Side-chain swaps in a minibinder against a ferritin-like protein

The target is a ferritin-like protein from Fannyhessea vaginae.

Target sequence: MAQDPKSALLEKMNVYLANQQVNYFKTLSMHWYIKGKSFFVLHKKLEDMYLQSEEIVDGVAERIIALGGNPNANMEGALKLATIKERENAPIKDDDVIRELIESITWWIGQAQEIVELAEQAGDGATQDQFNEYIADYQKQLWMISSCVA

Starting binder sequence: QDEDRKKKRYYIKVLNLFEQMQIIIRILIKFAESSNLKKALIKLLENFYKQLEKAFEFFKKAGDEENVKEVEEIIKENEELLEKVKEKLEKAEQ

The two are predicted to dock like this:
Amino acid sequence: MAQDPKSALLEKMNVYLANQQVNYFKTLSMHWYIKGKSFFVLHKKLEDMYLQSEEIVDGVAERIIALGGNPNANMEGALKLATIKERENAPIKDDDVIRELIESITWWIGQAQEIVELAEQAGDGATQDQFNEYIADYQKQLWMISSCVA
Amino acid sequence: QDEDRKKKRYYIKVLNLFEQMQIIIRILIKFAESSNLKKALIKLLENFYKQLEKAFEFFKKAGDEENVKEVEEIIKENEELLEKVKEKLEKAEQ
């Protein structure tokens, strides 16, 4: 029996939430461990990005509640549900931060696109609008960081 | 009805997002060395392709010839980029 669209949406949104919860710490880690000549610019950019992750975590969790679901709200659950891995507690070179950001932002756009598709299937325009805003924000960020390698 | 209007606005946003993303994607394909980035680009382009096909069918059913033509051009661009990234990934993994 196929999963109904609302249940599929809520399940995927919780995985997305867990990934953003892990991403928050990954971005903090890079913010703290970055080394290199681009330190001052990327240190600030990474700060902006983990603050973005915090806003997305809150926004997605509250949307799950509004849809009648139960958002993941603890670290154990985040690690179990997330599909991305944490970083080691180790320095990271500025060029590697740039490469990591390009890869991850591209990946985040793809993840948000999948939620938009599921929201459409569930007839949930509000979730579609919310995740399309995340895509636009990530697109702007990807443009900015990709300019480092152009 | 109200739902059709919302769908039209959504599909127009999809078209605009792809056109804006196309420039960035072309840059990333040119400089992509990582298999992870290539895989992420493939997924992103495949997701756009699905939505562009839905947009095409919506505008065709609505008789919106201007947007049908625009979507067809955008789908072709999406296919070209997807093929380029897939080819680069296959060569790198061999």

All structures and effects on binding are computed rather than measured, with each outcome resting on how a predicted interface is rated.

1. L17V is predicted to be neutral for binding. In the binder's first helix, L17 only grazes target I135 and Q139, and the shorter valine keeps a faint contact with Q139 alone. Leucine appears to contribute little here, so trimming it costs little. The starting design remains the incumbent, the best design so far and the basis for the next.

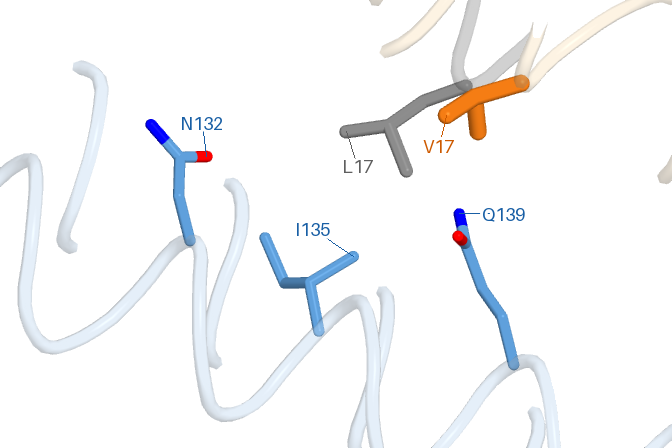
L17V is shown with target N132, I135 and Q139, with the old side chain in gray, the new one in orange and target residues in blue. These views use one predicted model apiece and draw its polar contacts as dashes; the text counts only contacts that most of the models share.

2. Provided K50R is present, the binder's hold on the target is expected to tighten. In the binder's second helix, K50 hardly reaches target E117, whereas arginine forms a salt bridge with it. The charge is unchanged, so the benefit probably comes from arginine's longer reach and its guanidinium group, which pairs well with a carboxylate. Binder L17 also settles against target I135. K50R is carried forward.

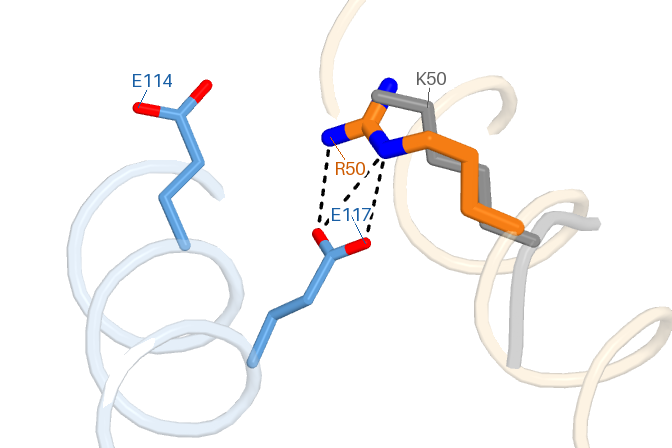
K50R is shown with target E114 and E117.

3. The computational read on Y10E with A40I is a probable gain in affinity. In the second helix, isoleucine keeps alanine's contacts with target T106 and W107 and extends to E103. In the first helix, Y10E gives up packing against target V116 and puts a negative charge near target D129. Binder F31 gains contact with target V149, while binder L41 loses target T106. Fuller packing at position 40 plausibly outweighs the charge repulsion, although neither swap is tested alone. Both enter the incumbent.

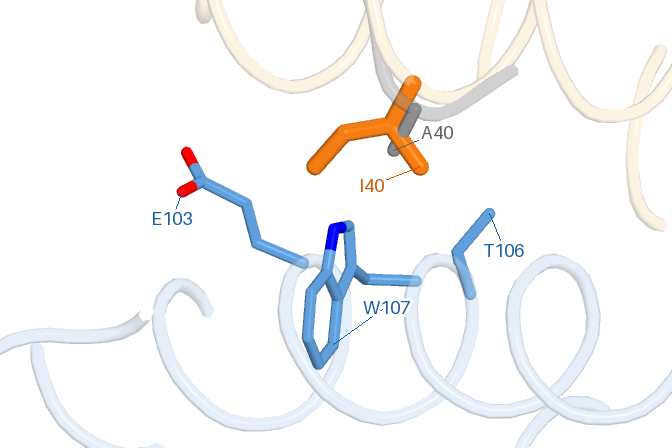
A40I is shown with target E103, T106 and W107.

4. L17N with F48T is modelled as neutral for binding. Asparagine at binder position 17 loses leucine's contact with target I135 but stays against Q139 and adds a backbone hydrogen bond to it. In the second helix, threonine replaces phenylalanine's glancing contact with target Q113 by a hydrogen bond, and binder L41 regains target T106. The new polar contacts may just offset the lost nonpolar surface. Neither swap is kept.

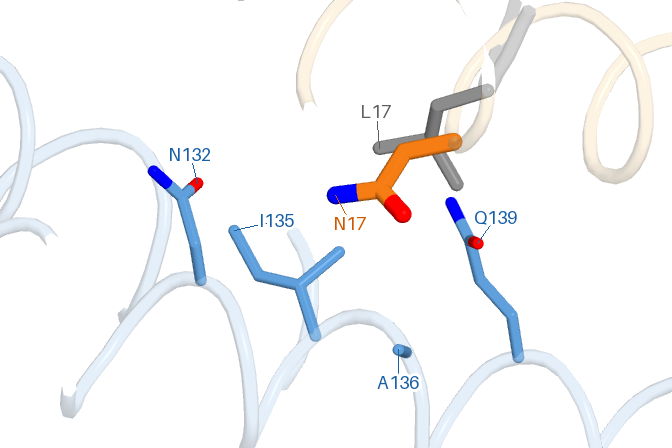
L17N is shown with target N132, I135, A136 and Q139.

5. With M21F present, the binder's hold is predicted to loosen. M21, in the first helix, lies against target I109 and Q139, and phenylalanine retains only Q139. Binder L17 and L41 gain contacts, but binder I40 loses target E103 and binder N47 loses its hydrogen bond to the backbone of target G110. A rigid ring may fit poorly where a flexible chain sat, shifting the surrounding interface. The incumbent stands.

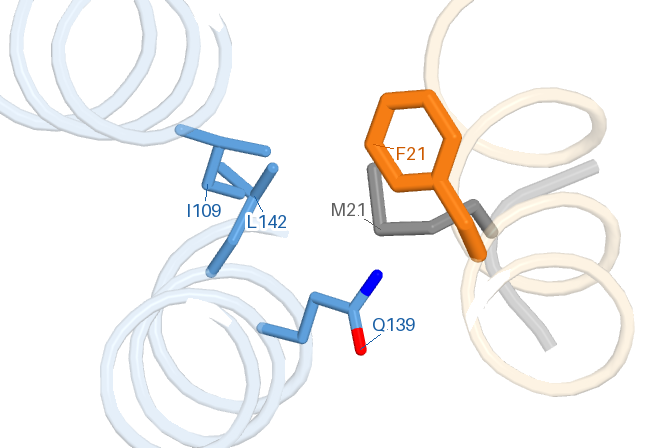
M21F is shown with target I109, Q139 and L142.

6. The read on I24L is a probable loss in computed affinity. Either residue at this first-helix position rests against target Q139, L142 and W143, so the local contacts do not explain the result. Farther away, binder K13 and L17 gain contacts, while binder L28 loses target I102 and binder N47 loses its hydrogen bonds to target G110 and Q113. Moving the side chain's branch point may change how the helices seat. I24 stays.

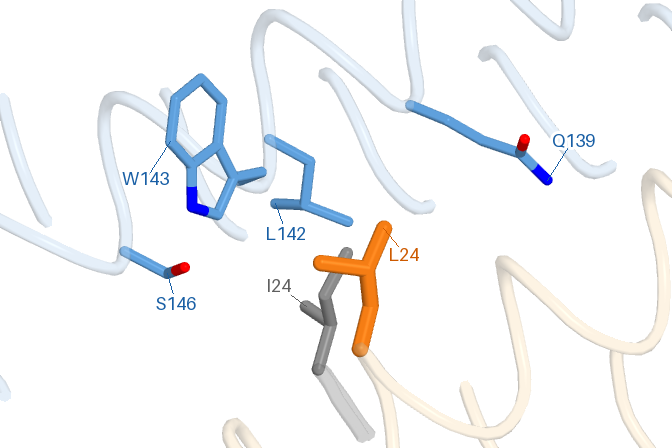
I24L is shown with target Q139, L142, W143 and S146.

7. N36K is predicted to be favorable for binding. Early in the binder's second helix, N36 forms a hydrogen bond with target E103, and lysine instead lies against that glutamate. A positive charge beside the acidic side chain is a likely source of the benefit, although no salt bridge appears between them in this design. N36K joins the incumbent.

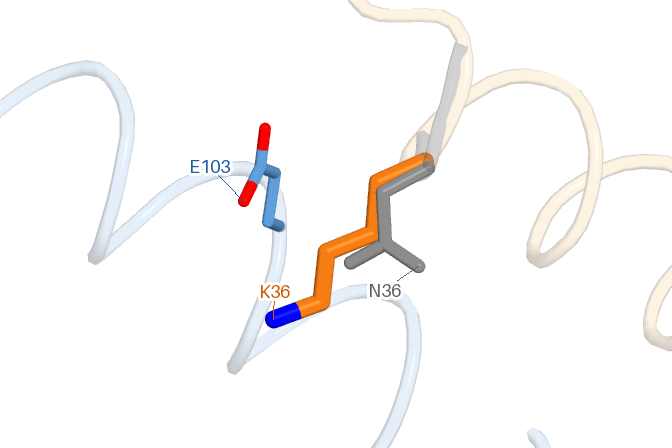
N36K is shown with target E103.

8. Provided Q51Y is present, the binder's hold is expected to weaken. Q51, in the second helix, skims target Q113, and tyrosine makes only marginal contact with Q113 and Q128. Binder F18 gains contact with target Q113 and binder L17 rearranges its contacts, but binder N47 again loses its hydrogen bonds to target G110 and Q113. The bulky ring seems to disturb this polar cluster while offering little in return. The swap is dropped.

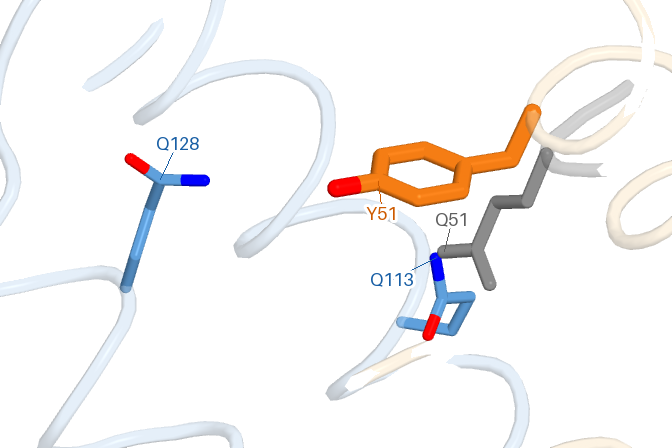
Q51Y is shown with target Q113 and Q128.

9. The computational read on L28V with R50L is probably a large loss in affinity. In the first helix, valine keeps leucine's contact with target L142 but falls short of I102. At binder position 50, leucine cannot replace the salt bridge to target E117 and finds no lasting partner. Binder L17 gains contacts, but binder N47 loses its hydrogen bonds and binder I40 loses target E103. Both swaps remove plausible anchors, and their effects cannot be separated. The incumbent is unchanged.

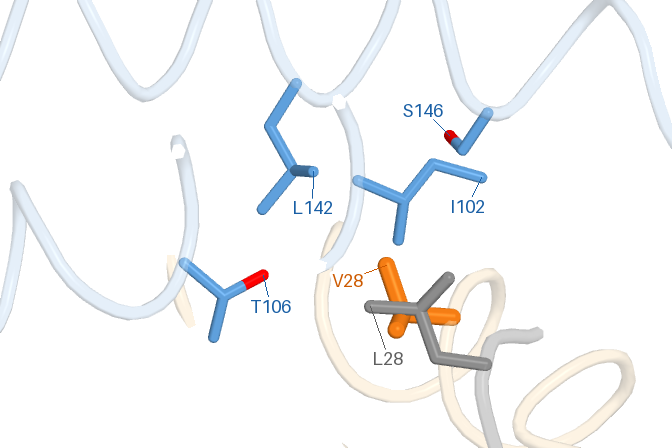
L28V is shown with target I102, T106, L142 and S146.

10. R50Y with K54E is predicted to be strongly unfavorable for binding. In the incumbent's second helix, R50 and K54 form salt bridges with target E117 and E120, respectively. The new design cannot be placed reliably on the target, so its contacts are unknown. Removing one positive charge and reversing the other probably turns attraction to this acidic patch into repulsion. Neither swap is retained.

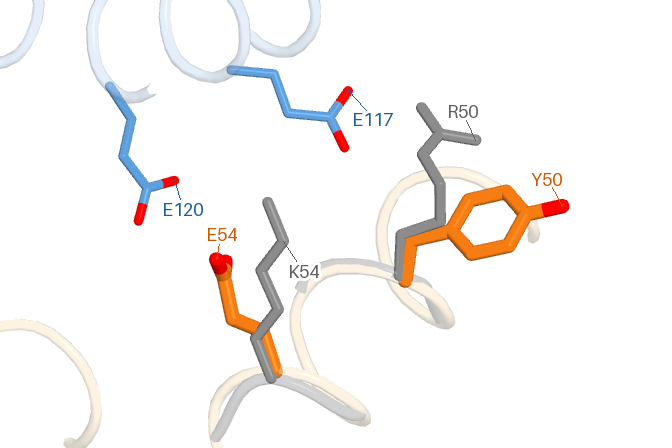
R50Y and K54E are shown with target E117 and E120, with the variant laid onto the earlier design's pose.

11. With E10N in place, the modelled hold on the target tightens. E10, in the binder's first helix, sits near the like-charged target D129, whereas neutral asparagine lightly brushes target Q128 and D129. Nearby, binder K13 gains contact with target N132 and a salt bridge to target E133, and binder L17 meets target A136. Relief of repulsion probably lets this end of the helix settle. N10 replaces E10 in the incumbent.

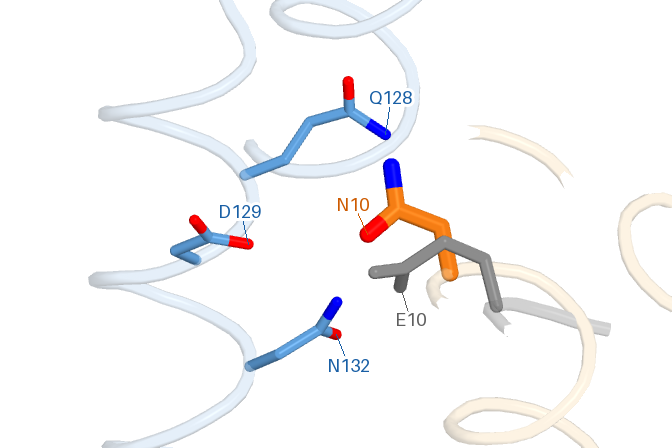
E10N is shown with target Q128, D129 and N132.

12. The read on F31I is a probable loss in predicted affinity. Late in the binder's first helix, F31 covers target V149 and the terminal loop residue A150. Isoleucine reaches only V149, which suggests that a smaller, branched side chain covers this end of the target less well than a flat ring. F31 is kept.

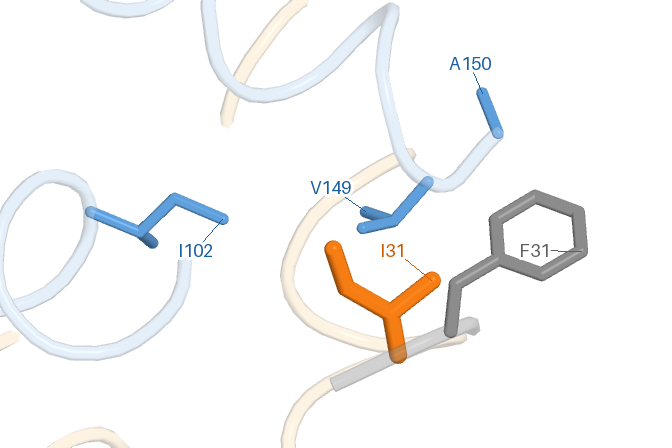
F31I is shown with target I102, V149 and A150.

13. F31V with I40W is computed to be unfavorable for binding. Valine still contacts target V149 and A150, though it has less surface to offer than phenylalanine. Tryptophan at binder position 40 touches only target W107, where isoleucine also reaches E103 and T106. Binder L28 trades target I102 for S146, and binder K36 loses its packing against target E103. Tryptophan may be too bulky for this site, but the missing ring at position 31 could also contribute. Both swaps are discarded.

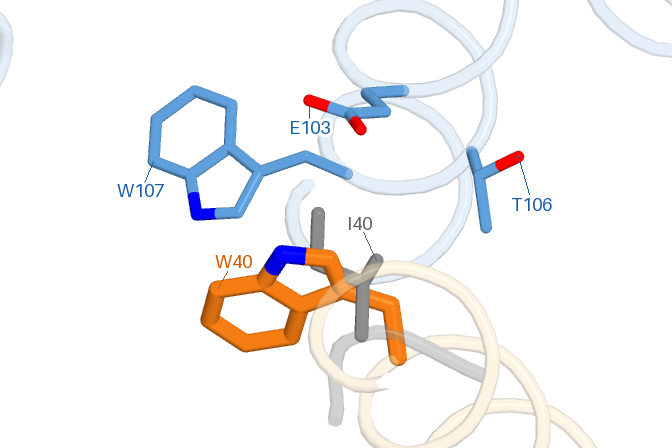
I40W is shown with target E103, T106 and W107.

14. Provided F31L is present, the binder's hold is expected to loosen sharply. Like isoleucine, leucine keeps target V149 and loses A150, supporting the inference that hydrophobicity alone does not replace the aromatic ring. The contacts do not explain why the penalty is larger for leucine. The incumbent stands.

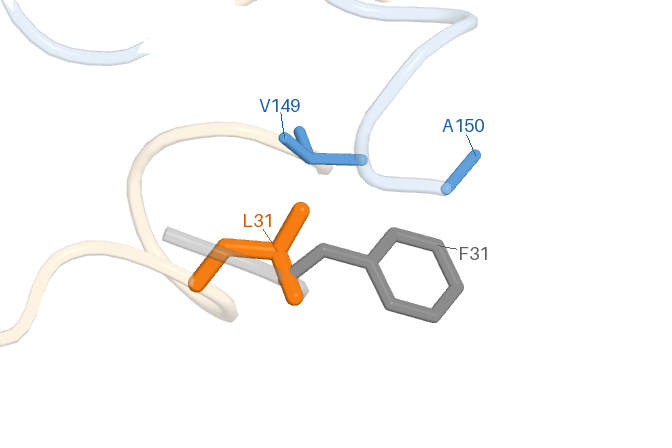
F31L is shown with target V149 and A150.

15. The computational read on F31L with S34N is probably a large drop in affinity. Leucine again loses target A150, while asparagine in the loop between the binder's helices preserves serine's hydrogen bond to target E103. Binder K13 also parts from target N132 and E133, and binder L17 from target A136. F31L alone carries a large predicted penalty, and S34N shows no sign of rescuing it. Neither is carried forward.

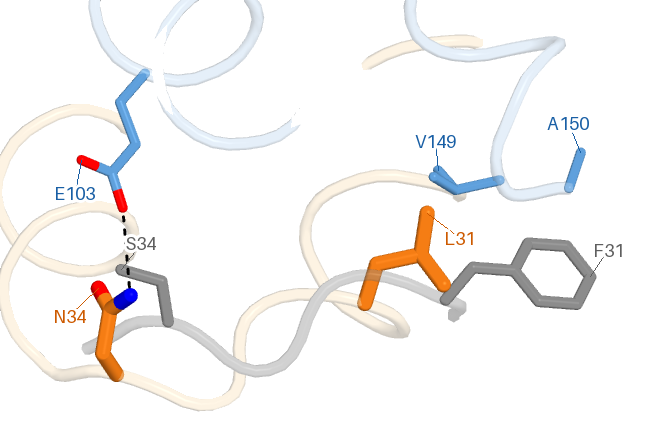
F31L and S34N are shown with target E103, V149 and A150.

16. M21Q with I23P is predicted to be favorable for binding. Glutamine gives up methionine's contact with target I109 but stays against Q139 and adds a hydrogen bond to it. Binder position 23, also in the first helix, has no persistent target contact as either isoleucine or proline. Binder L28 gains contact with target S146. Pairing of the glutamine amides is a plausible cause, but proline tends to bend or destabilize helices and may alter the fit, so neither swap can take sole credit. Both are kept.

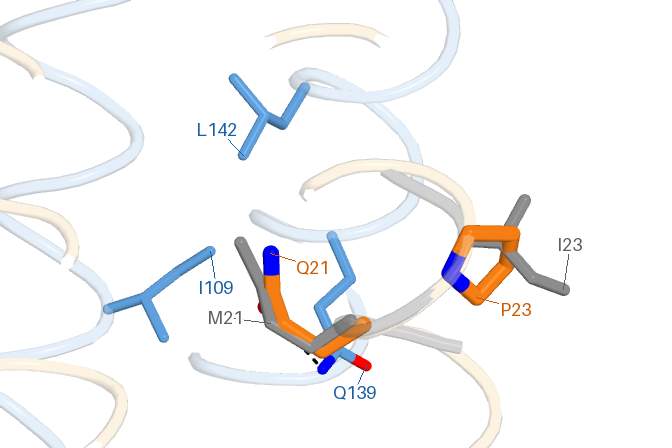
M21Q and I23P are shown with target I109, Q139 and L142.

Design 16 is the best overall, differing from the start by Y10N, M21Q, I23P, N36K, A40I and K50R. Its interface is modelled with confidence, and its predicted binding is far better than that of the starting design.

Final binder sequence: QDEDRKKKRNYIKVLNLFEQQQPIIRILIKFAESSKLKKILIKLLENFYRQLEKAFEFFKKAGDEENVKEVEEIIKENEELLEKVKEKLEKAEQ

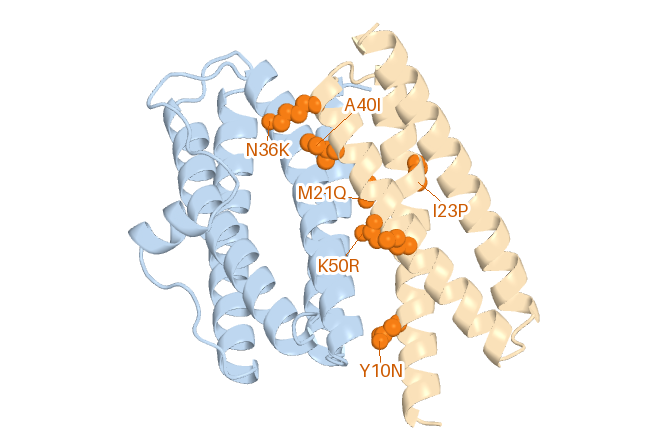
The final complex is shown with the target in pale blue, the binder in pale orange and the side chains that differ from the start as orange spheres.

The predictions favor a binder that meets this target's acidic residues with positive charge. Arginine does better than lysine at binder position 50, opposite target E117, and lysine does better than asparagine at position 36, where it forms a salt bridge with target E103 in the final model. Binder K54 and K13 pair with target E120 and E133. Near target D129, neutral asparagine is preferred to glutamate at binder position 10.

For the nonpolar contacts, the predictions favor particular shapes. They prefer isoleucine at binder position 24, against target L142 and W143, and phenylalanine at position 31, over target V149 and A150. Paired swaps give weaker support for leucine at position 28, reaching target I102, and isoleucine at position 40, against target T106 and W107. Amide side chains appear to suit the polar sites, with binder Q21 bonding to target Q139 and binder N47 to target Q113 and the backbone of G110.

The predictions argue against phenylalanine at binder position 21, tyrosine at 51, aliphatic replacements for F31 and, less certainly, tryptophan at 40. They also disfavor stripping the positive charge from positions 50 and 54. Swaps elsewhere are best chosen to preserve the hydrogen bonds of binder N47, since every design seen to lose one is predicted to bind less well.